The site on the flagellar protein FlbD from Micrococcaceae posed a mixed chemical problem. Its strands and helices set greasy side chains beside acids, bases and exposed backbone, so a binder had to cover nonpolar surface without stranding polar groups. All structures and changes in binding here were computed, and none was measured.

Target sequence: MIVVTTLNGRPAAVNAELVERIHENPDTTLVLVDGKRLVVRESMAEVIALVDQAKARVLRLAAHSPEGSLPEDSSPKDCSLPEPHSGERAPGEPDPTASDAEKIGR

Starting binder: SEEEEELEEKQEEIERLLEDIKRRFKRQKRNGFEIKEYDFGGDGEPVTSYYSEEELLEIYFEQLIEYFGDDYRYYIYRYYRRLIRELLD

Modelled complex:
Amino acid sequence: MIVVTTLNGRPAAVNAELVERIHENPDTTLVLVDGKRLVVRESMAEVIALVDQAKARVLRLAAHSPEGSLPEDSSPKDCSLPEPHSGERAPGEPDPTASDAEKIGR
Amino acid sequence: SEEEEELEEKQEEIERLLEDIKRRFKRQKRNGFEIKEYDFGGDGEPVTSYYSEEELLEIYFEQLIEYFGDDYRYYIYRYYRRLIRELLD
């Protein structure tokens, strides 16, 4: 799904897979595979980017393991010493858990 | 009454949108009907196609009907026809 701005300025969700082509006129017109047309305020380049991003998101989900290999195994803190006083500065890794607890638990 | 005010507001909104469309078309009319198209099933290269002014205006007309509802179709159609006459001149 992509979100576009219709002629009257309101948002509308459009299934990116249904957009067959677009053309430039005073405004951008989406041509759907069933022949319906929708005039939007976004430029042709913006719509292309929206559709491409939607396709890329689907491809990433289908590719399986988003290399979860990388994110999960990297942050176990086990690489740290018992006294993380020192060398624990592996920059930017340890955030996820601490911040979460602080925000809610108070 | 309230029904009269609502009708007048909708008519004014329709007129405003149609005038805005007319202005945009007059501004774009310089090159005739050459329109850039992008086909998502193709090679990713834009191409030039020809569209008539009437074809392009019909798209706006259909959008207005969807937005305002079929109850306003006759009213929108009257302004649409006037707009076509003005643009063809």

Below, replaced residues belong to the binder and their contact partners to the target. Each variant was compared with the working design, the best so far, and was carried forward only where stated.

## Variant 1

The replacements were glutamine 28 to leucine, tyrosine 38 to glutamate and glutamine 63 to valine. Gln28 had touched Pro26, and Gln63 Leu38 and Val39. Tyr38, on the binder's first strand, had paired backbones with Ile22 and covered Ile22 and Ile48.

The set was predicted to be damaging. No reliable complex emerged, perhaps because glutamate brought charge against the isoleucines.

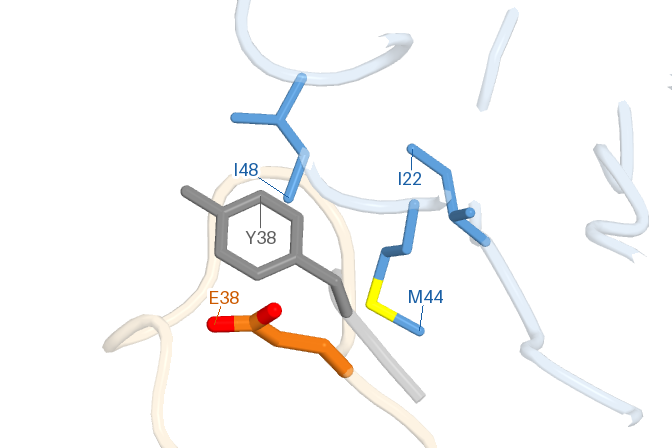
Tyrosine 38 to glutamate near target Ile22, Met44 and Ile48, with the old side chain gray, the new orange and target residues blue. The close-ups each come from a single predicted structure, whose polar contacts are dashed; the text follows the consensus of the predictions, so the two can differ.

## Variant 2

This variant changed phenylalanine 25 to leucine, lysine 36 to glycine, tyrosine 38 to phenylalanine and tyrosine 51 to aspartate. Phe25 had rested on Pro26, Lys36 had paired backbones with Glu24, Tyr38 had covered the isoleucines, and Tyr51 had grazed His23.

The prediction was damaging, with placement uncertain. Flexible glycine may have loosened the strand.

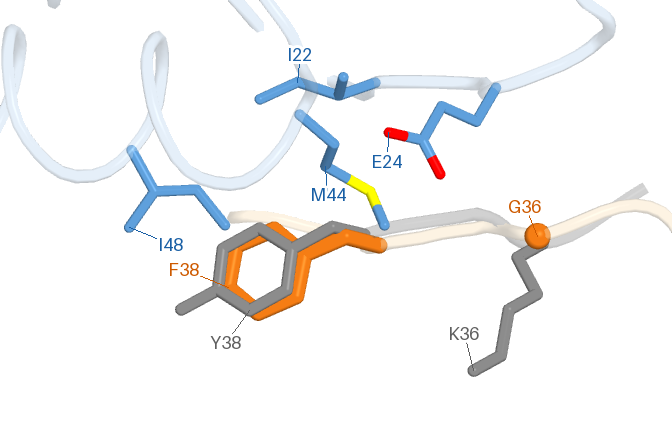
Tyrosine 38 to phenylalanine and lysine 36 to glycine, near target Ile22 and Glu24.

## Variant 3

The changes were arginine 24 to lysine, glutamate 37 to lysine and phenylalanine 40 to leucine. Arg24 had formed a salt bridge with Asp27, and Glu37 had touched His23. Phe40, in a loop, had bonded to Glu20's backbone and nestled among Val19, Ile22, Ile48 and Val51.

These were predicted to be damaging, leaving no dependable arrangement. Lys37 possibly met repulsion from target Arg21.

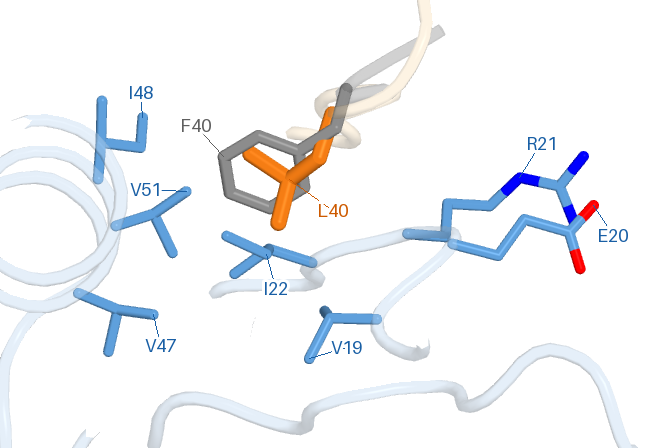
Phenylalanine 40 to leucine near target Val19, Ile22, Ile48 and Val51.

## Variant 4

Next came phenylalanine 40 to proline, tyrosine 51 to leucine and tyrosine 67 to isoleucine. Phe40 had occupied its nonpolar patch, Tyr51 had brushed His23, and Tyr67 had hydrogen-bonded to Asn8 and touched Arg10.

The combination was predicted to be tolerated. Pro40 lost the backbone pairing but touched Val19 and Glu20 and bonded to Lys55, while Ile67 lay against Asn8. Neither aromatic ring appeared indispensable.

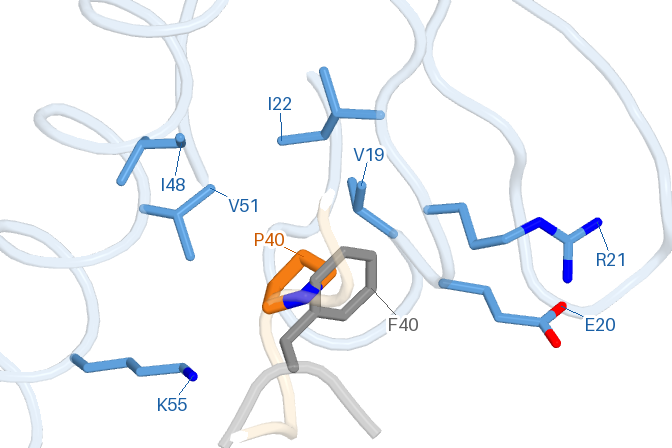
Phenylalanine 40 to proline near target Val19, Glu20 and Lys55.

## Variant 5

The replacements were glutamine 28 to lysine, phenylalanine 40 to histidine and tyrosine 60 to threonine. Gln28 had met Pro26 and Phe40 the nonpolar patch. Tyr60, on the second helix, had hydrogen-bonded to Asp27 and covered Leu7 and Val39.

The modelled effect was damaging, without a trustworthy complex. Threonine was probably too short for both of tyrosine's roles.

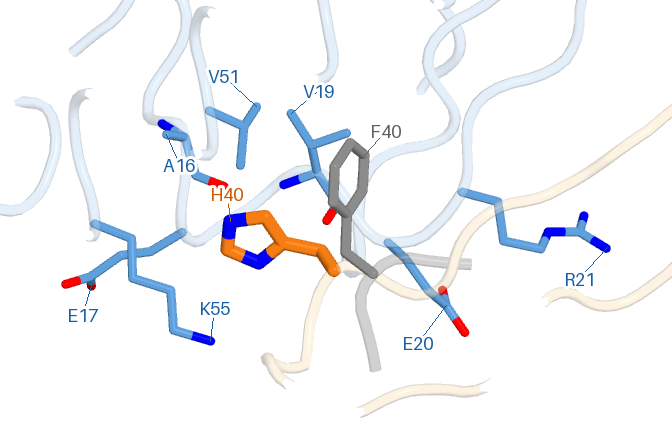
Phenylalanine 40 to histidine near target Val19, Glu20 and Val51.

## Variant 6

This variant changed isoleucine 21 to glutamate, lysine 36 to leucine and leucine 56 to phenylalanine. The old residues had, respectively, grazed Leu7, paired with Glu24 and touched Asn25.

It was predicted to be damaging. Its position on the target was unresolved, and the contacts singled out no cause.

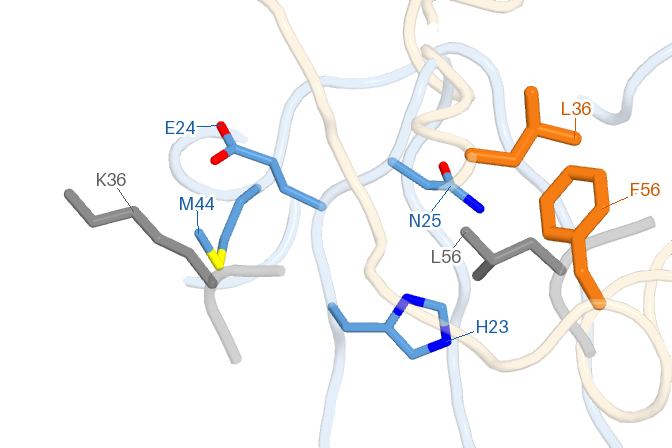
Lysine 36 to leucine and leucine 56 to phenylalanine, overlaid on the earlier pose near target Glu24 and Asn25.

## Variant 7

The changes were phenylalanine 25 to methionine, tyrosine 38 to phenylalanine, phenylalanine 40 to histidine and glutamate 66 to leucine. The first three had contacted Pro26, the isoleucines and the nonpolar patch, while Glu66 had bridged to target Lys36.

Together they were predicted to be damaging, with no convincing placement. Removing a charge pair and making position 40 polar may both have contributed.

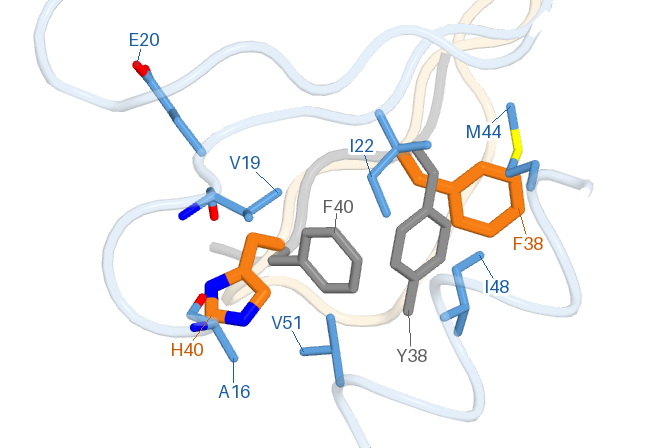
Phenylalanine 40 to histidine and tyrosine 38 to phenylalanine, near target Val19, Ile22 and Ile48.

## Variant 8

The sole replacement was tyrosine 67 to leucine, on the second helix. Tyr67 had bonded to Asn8 and leaned on Arg10.

It was predicted to be advantageous and gave the new working design. Leu67 settled against Thr6 and Leu7, suggesting that nonpolar fit there outweighed the lost hydrogen bond.

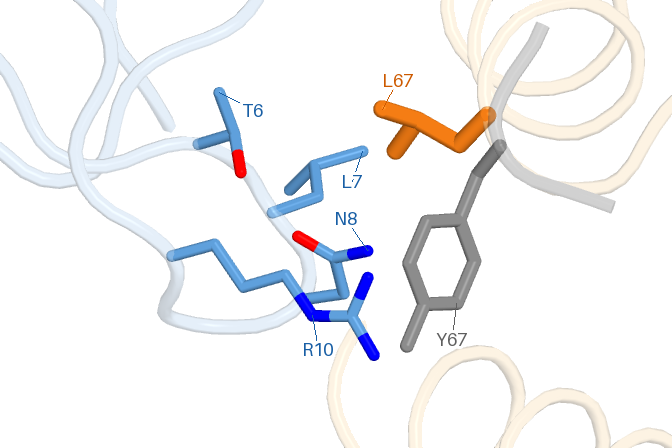
Tyrosine 67 to leucine near target Thr6, Leu7, Asn8 and Arg10.

## Variant 9

The replacements were glutamine 28 to aspartate, lysine 36 to histidine and phenylalanine 40 to asparagine. Gln28 had touched Pro26, Lys36 Glu24 and Met44, and Phe40 its patch.

The predicted result was damaging. Asn40 bonded to the backbones of Ala16 and Val19 but abandoned Ile22, Ile48 and Val51, and His36 lost Met44. Polar bonds apparently did not repay the lost packing.

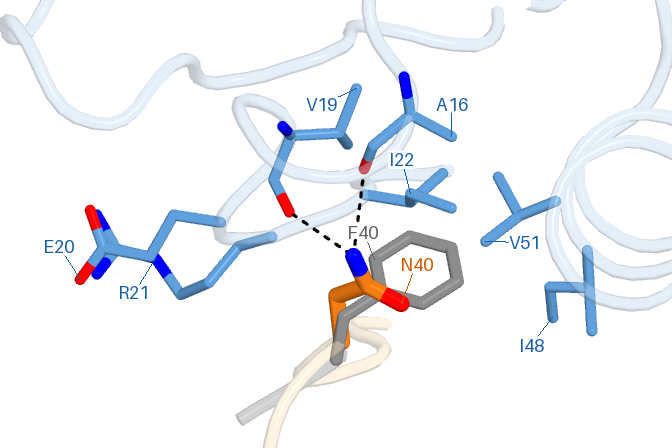
Phenylalanine 40 to asparagine near target Ala16, Val19 and Ile22.

## Variant 10

Next were arginine 24 to serine, phenylalanine 40 to valine and glutamine 63 to asparagine. Arg24 had bridged to Asp27, Phe40 had filled the patch, and Gln63 had bonded to Val39's backbone.

These were predicted to be tolerated. Val40 retained Val19 and Ile22, and Asn63 bonded to the backbones of both Arg37 and Val39, possibly offsetting the lost bridge and reduced packing.

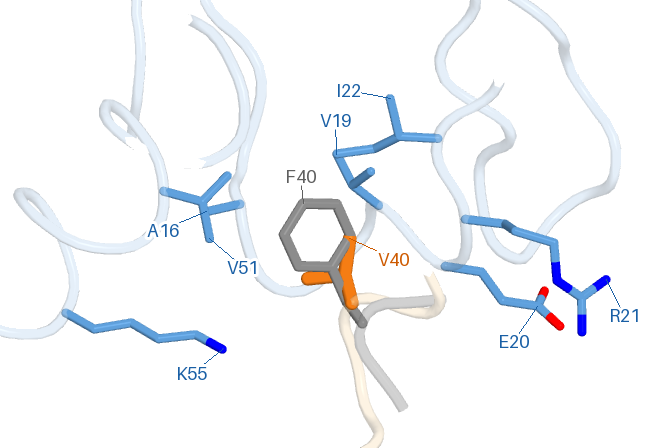
Phenylalanine 40 to valine near target Val19, Glu20 and Ile22.

## Variant 11

This variant changed leucine 17 to tryptophan, phenylalanine 25 to arginine and glutamine 63 to leucine. Their former partners included Asn8, Pro26 and the Val39 backbone, respectively.

It was predicted to be severely damaging and could not be placed reliably. Leucine's side chain could not bond to the target backbone, and tryptophan may have crowded the loop.

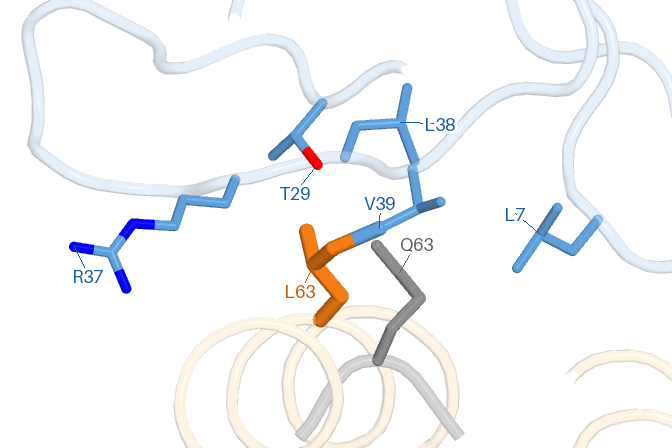
Glutamine 63 to leucine near target Arg37, Leu38 and Val39.

## Variant 12

The sole replacement was glutamine 28 to serine, on the first helix, where Gln28 had rested on Pro26.

The change was predicted to be tolerated. Ser28 only skimmed Asn25 and Pro26, so the original contact probably mattered little.

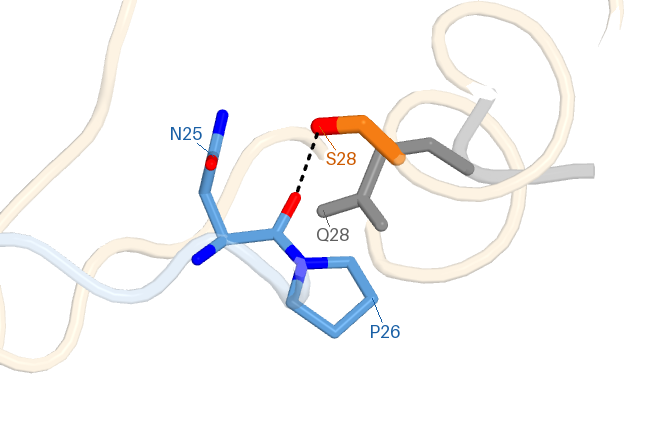
Glutamine 28 to serine near target Asn25 and Pro26, with the old binder overlaid on the new pose.

## Variant 13

The changes were glutamate 37 to aspartate, isoleucine 59 to phenylalanine and tyrosine 60 to tryptophan. Glu37 had touched His23, Ile59 had lain on target Arg37, and Tyr60 had bonded to Asp27.

The prediction was severely damaging, with no credible complex. Larger neighboring rings may have overfilled the interface, and tryptophan lacked tyrosine's hydroxyl.

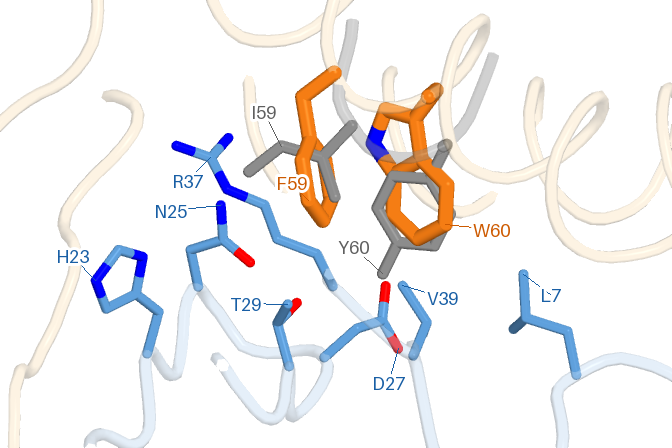
Tyrosine 60 to tryptophan and isoleucine 59 to phenylalanine, near target Asp27, Arg37 and Val39.

## Variant 14

The replacements were lysine 36 to arginine, tyrosine 51 to isoleucine and glutamine 63 to asparagine. Lys36 had paired backbones with Glu24, Tyr51 had grazed His23, and Gln63 had bonded to Val39.

The set was predicted to be advantageous and became the working design. Arg36 added a salt bridge to Glu24, Asn63 again bonded to Arg37 and Val39, and Ile51 made no lasting contact. The added polar links plausibly helped, though none was tested alone.

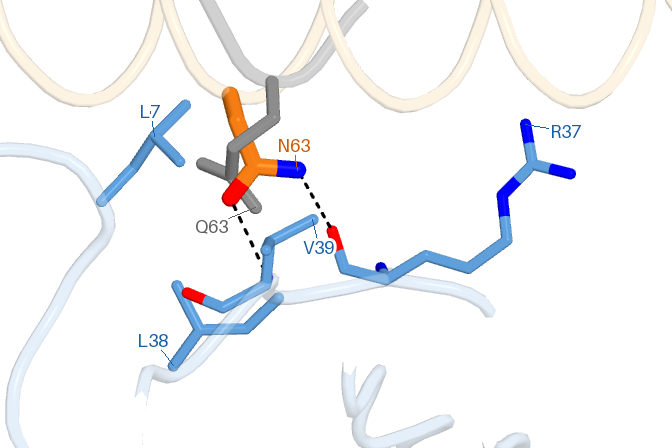
Glutamine 63 to asparagine near target Arg37, Leu38 and Val39.

## Variant 15

This variant changed arginine 24 to glycine, glutamate 37 to aspartate, phenylalanine 40 to tyrosine and glutamate 58 to asparagine. Arg24 had bridged to Asp27 and Glu58 to target Arg37. Glu37 had bonded to His23, and Phe40 had covered its patch.

It was predicted to be damaging. Asp37 gained a bridge to Arg21, but both old bridges vanished and Tyr40 packed only against Val51. The patch may have disfavored a hydroxyl.

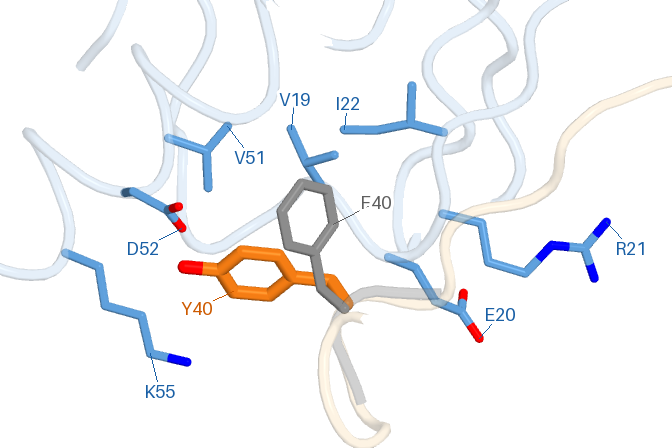
Phenylalanine 40 to tyrosine near target Val19, Ile22 and Val51.

## Variant 16

Next came glutamate 2 to proline and glutamate 19 to arginine in the first helix, with tyrosine 80 to phenylalanine in the third. None had consistently touched the target.

They were predicted to be advantageous and entered the working design. The new residues also stayed clear of the target, so contacts did not explain the gain.

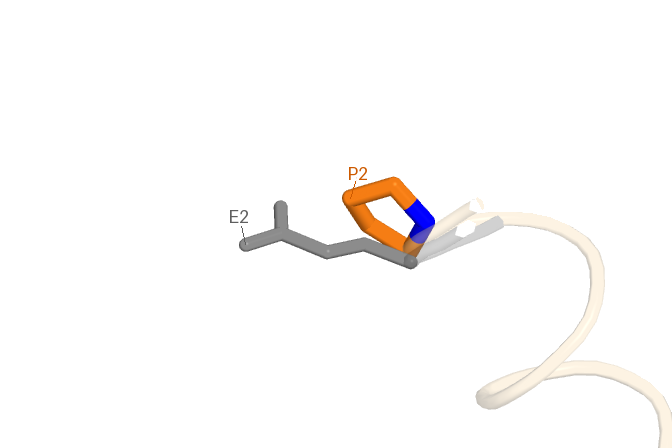
Glutamate 2 to proline, with the old binder overlaid on the new pose and no target residue close enough to draw.

## Variant 17

The changes were aspartate 20 to glutamate, arginine 24 to serine, glycine 41 to arginine and serine 49 to lysine. Asp20 had grazed Leu7, and Arg24 had bridged to Asp27 while lying near target Arg41. The others had lacked steady partners.

The modelled effect was advantageous, and all were carried forward. Binder Glu20 bridged to target Arg41, while Ser24 bonded to Asp27 without arginine's repulsion. Binder Arg41 bridged to target Glu20, although it approached target Arg21, and Lys49 found no partner. Better charge matching was the likely reason.

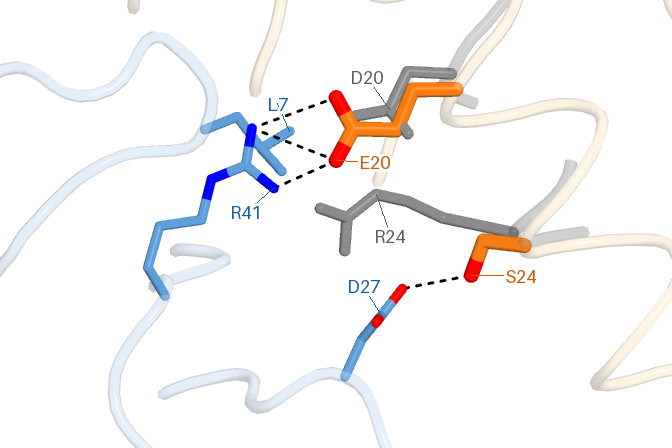
Arginine 24 to serine and aspartate 20 to glutamate, near target Leu7, Asp27 and Arg41.

## Variant 18

The sole replacement was tyrosine 77 to serine, at a third-helix position without steady target contact.

It was predicted to be tolerated, presumably because serine also lay outside the interface.

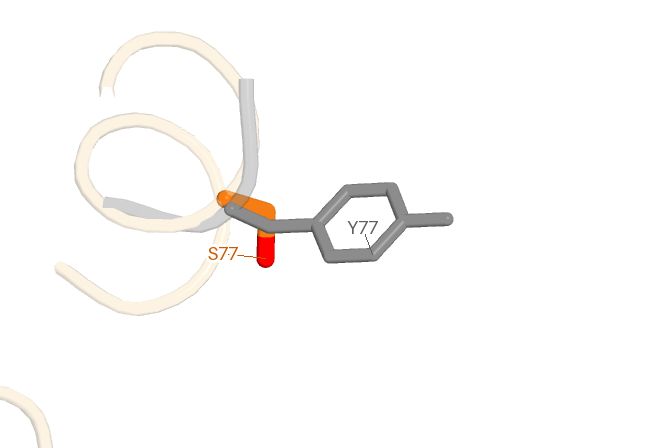
Tyrosine 77 to serine, with no target residue close enough to draw.

## Variant 19

The replacements were glutamate 20 to aspartate, tyrosine 38 to methionine, glutamate 62 to proline and asparagine 63 to aspartate. Glu20 and Glu62 had bridged to target Arg41 and Arg37. Tyr38 had covered Ile22, Met44 and Ile48, and Asn63 had bonded to target backbone.

This was predicted to be severely damaging, leaving the complex undefined. Proline may have broken the second helix, and aspartate lacked asparagine's hydrogen-bond donor.

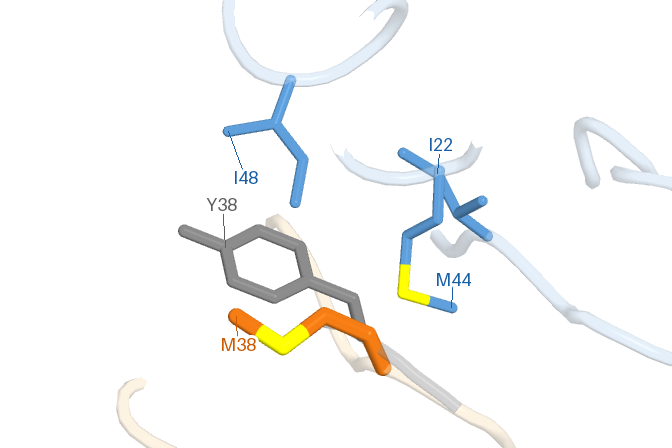
Tyrosine 38 to methionine near target Ile22, Met44 and Ile48.

## What the predictions favored

Variant 17 was best overall, combining the replacements of variants 8, 14, 16 and 17. It was predicted to bind far better than the start, with a confidently modelled interface.

Final binder: SPEEEELEEKQEEIERLLREIKRSFKRQKRNGFEIREYDFRGDGEPVTKYISEEELLEIYFENLIELFGDDYRYYIYRYFRRLIRELLD

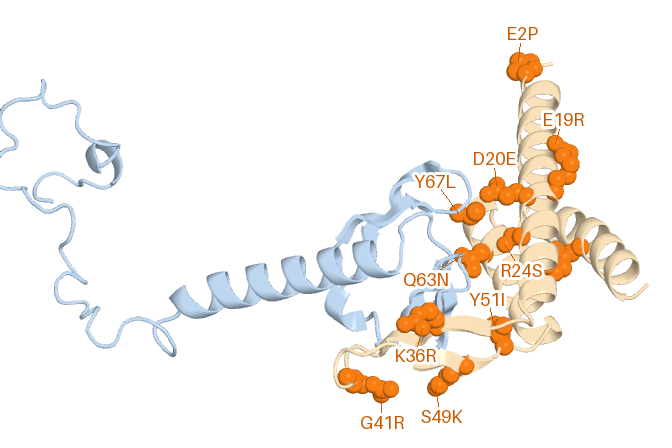
The final complex, with the target pale blue, the binder pale orange and side chains differing from the start as orange spheres.

The predictions favored pairing binder residues 36, 38 and 40 with the backbone of target Glu24, Ile22 and Glu20. Tyr38 and Phe40 covered the adjoining nonpolar surface. Proline or valine at 40 appeared in tolerated variants, whereas leucine and polar residues appeared only in damaging ones.

On the binder's second helix, the favored residues were Tyr60 for target Asp27 and Val39, Asn63 for exposed backbone, and Leu67 for target Thr6 and Leu7. Only Leu67's benefit was isolated. Around this core, binder acids faced target Arg21, Lys36, Arg37 and Arg41, while binder Arg41 met target Glu20 and Ser24 bonded to target Asp27.

With the caution that these changes came in groups, the predictions argued against replacing Tyr38 or Tyr60, putting nonpolar or acidic side chains at 63, and inserting proline within the second helix.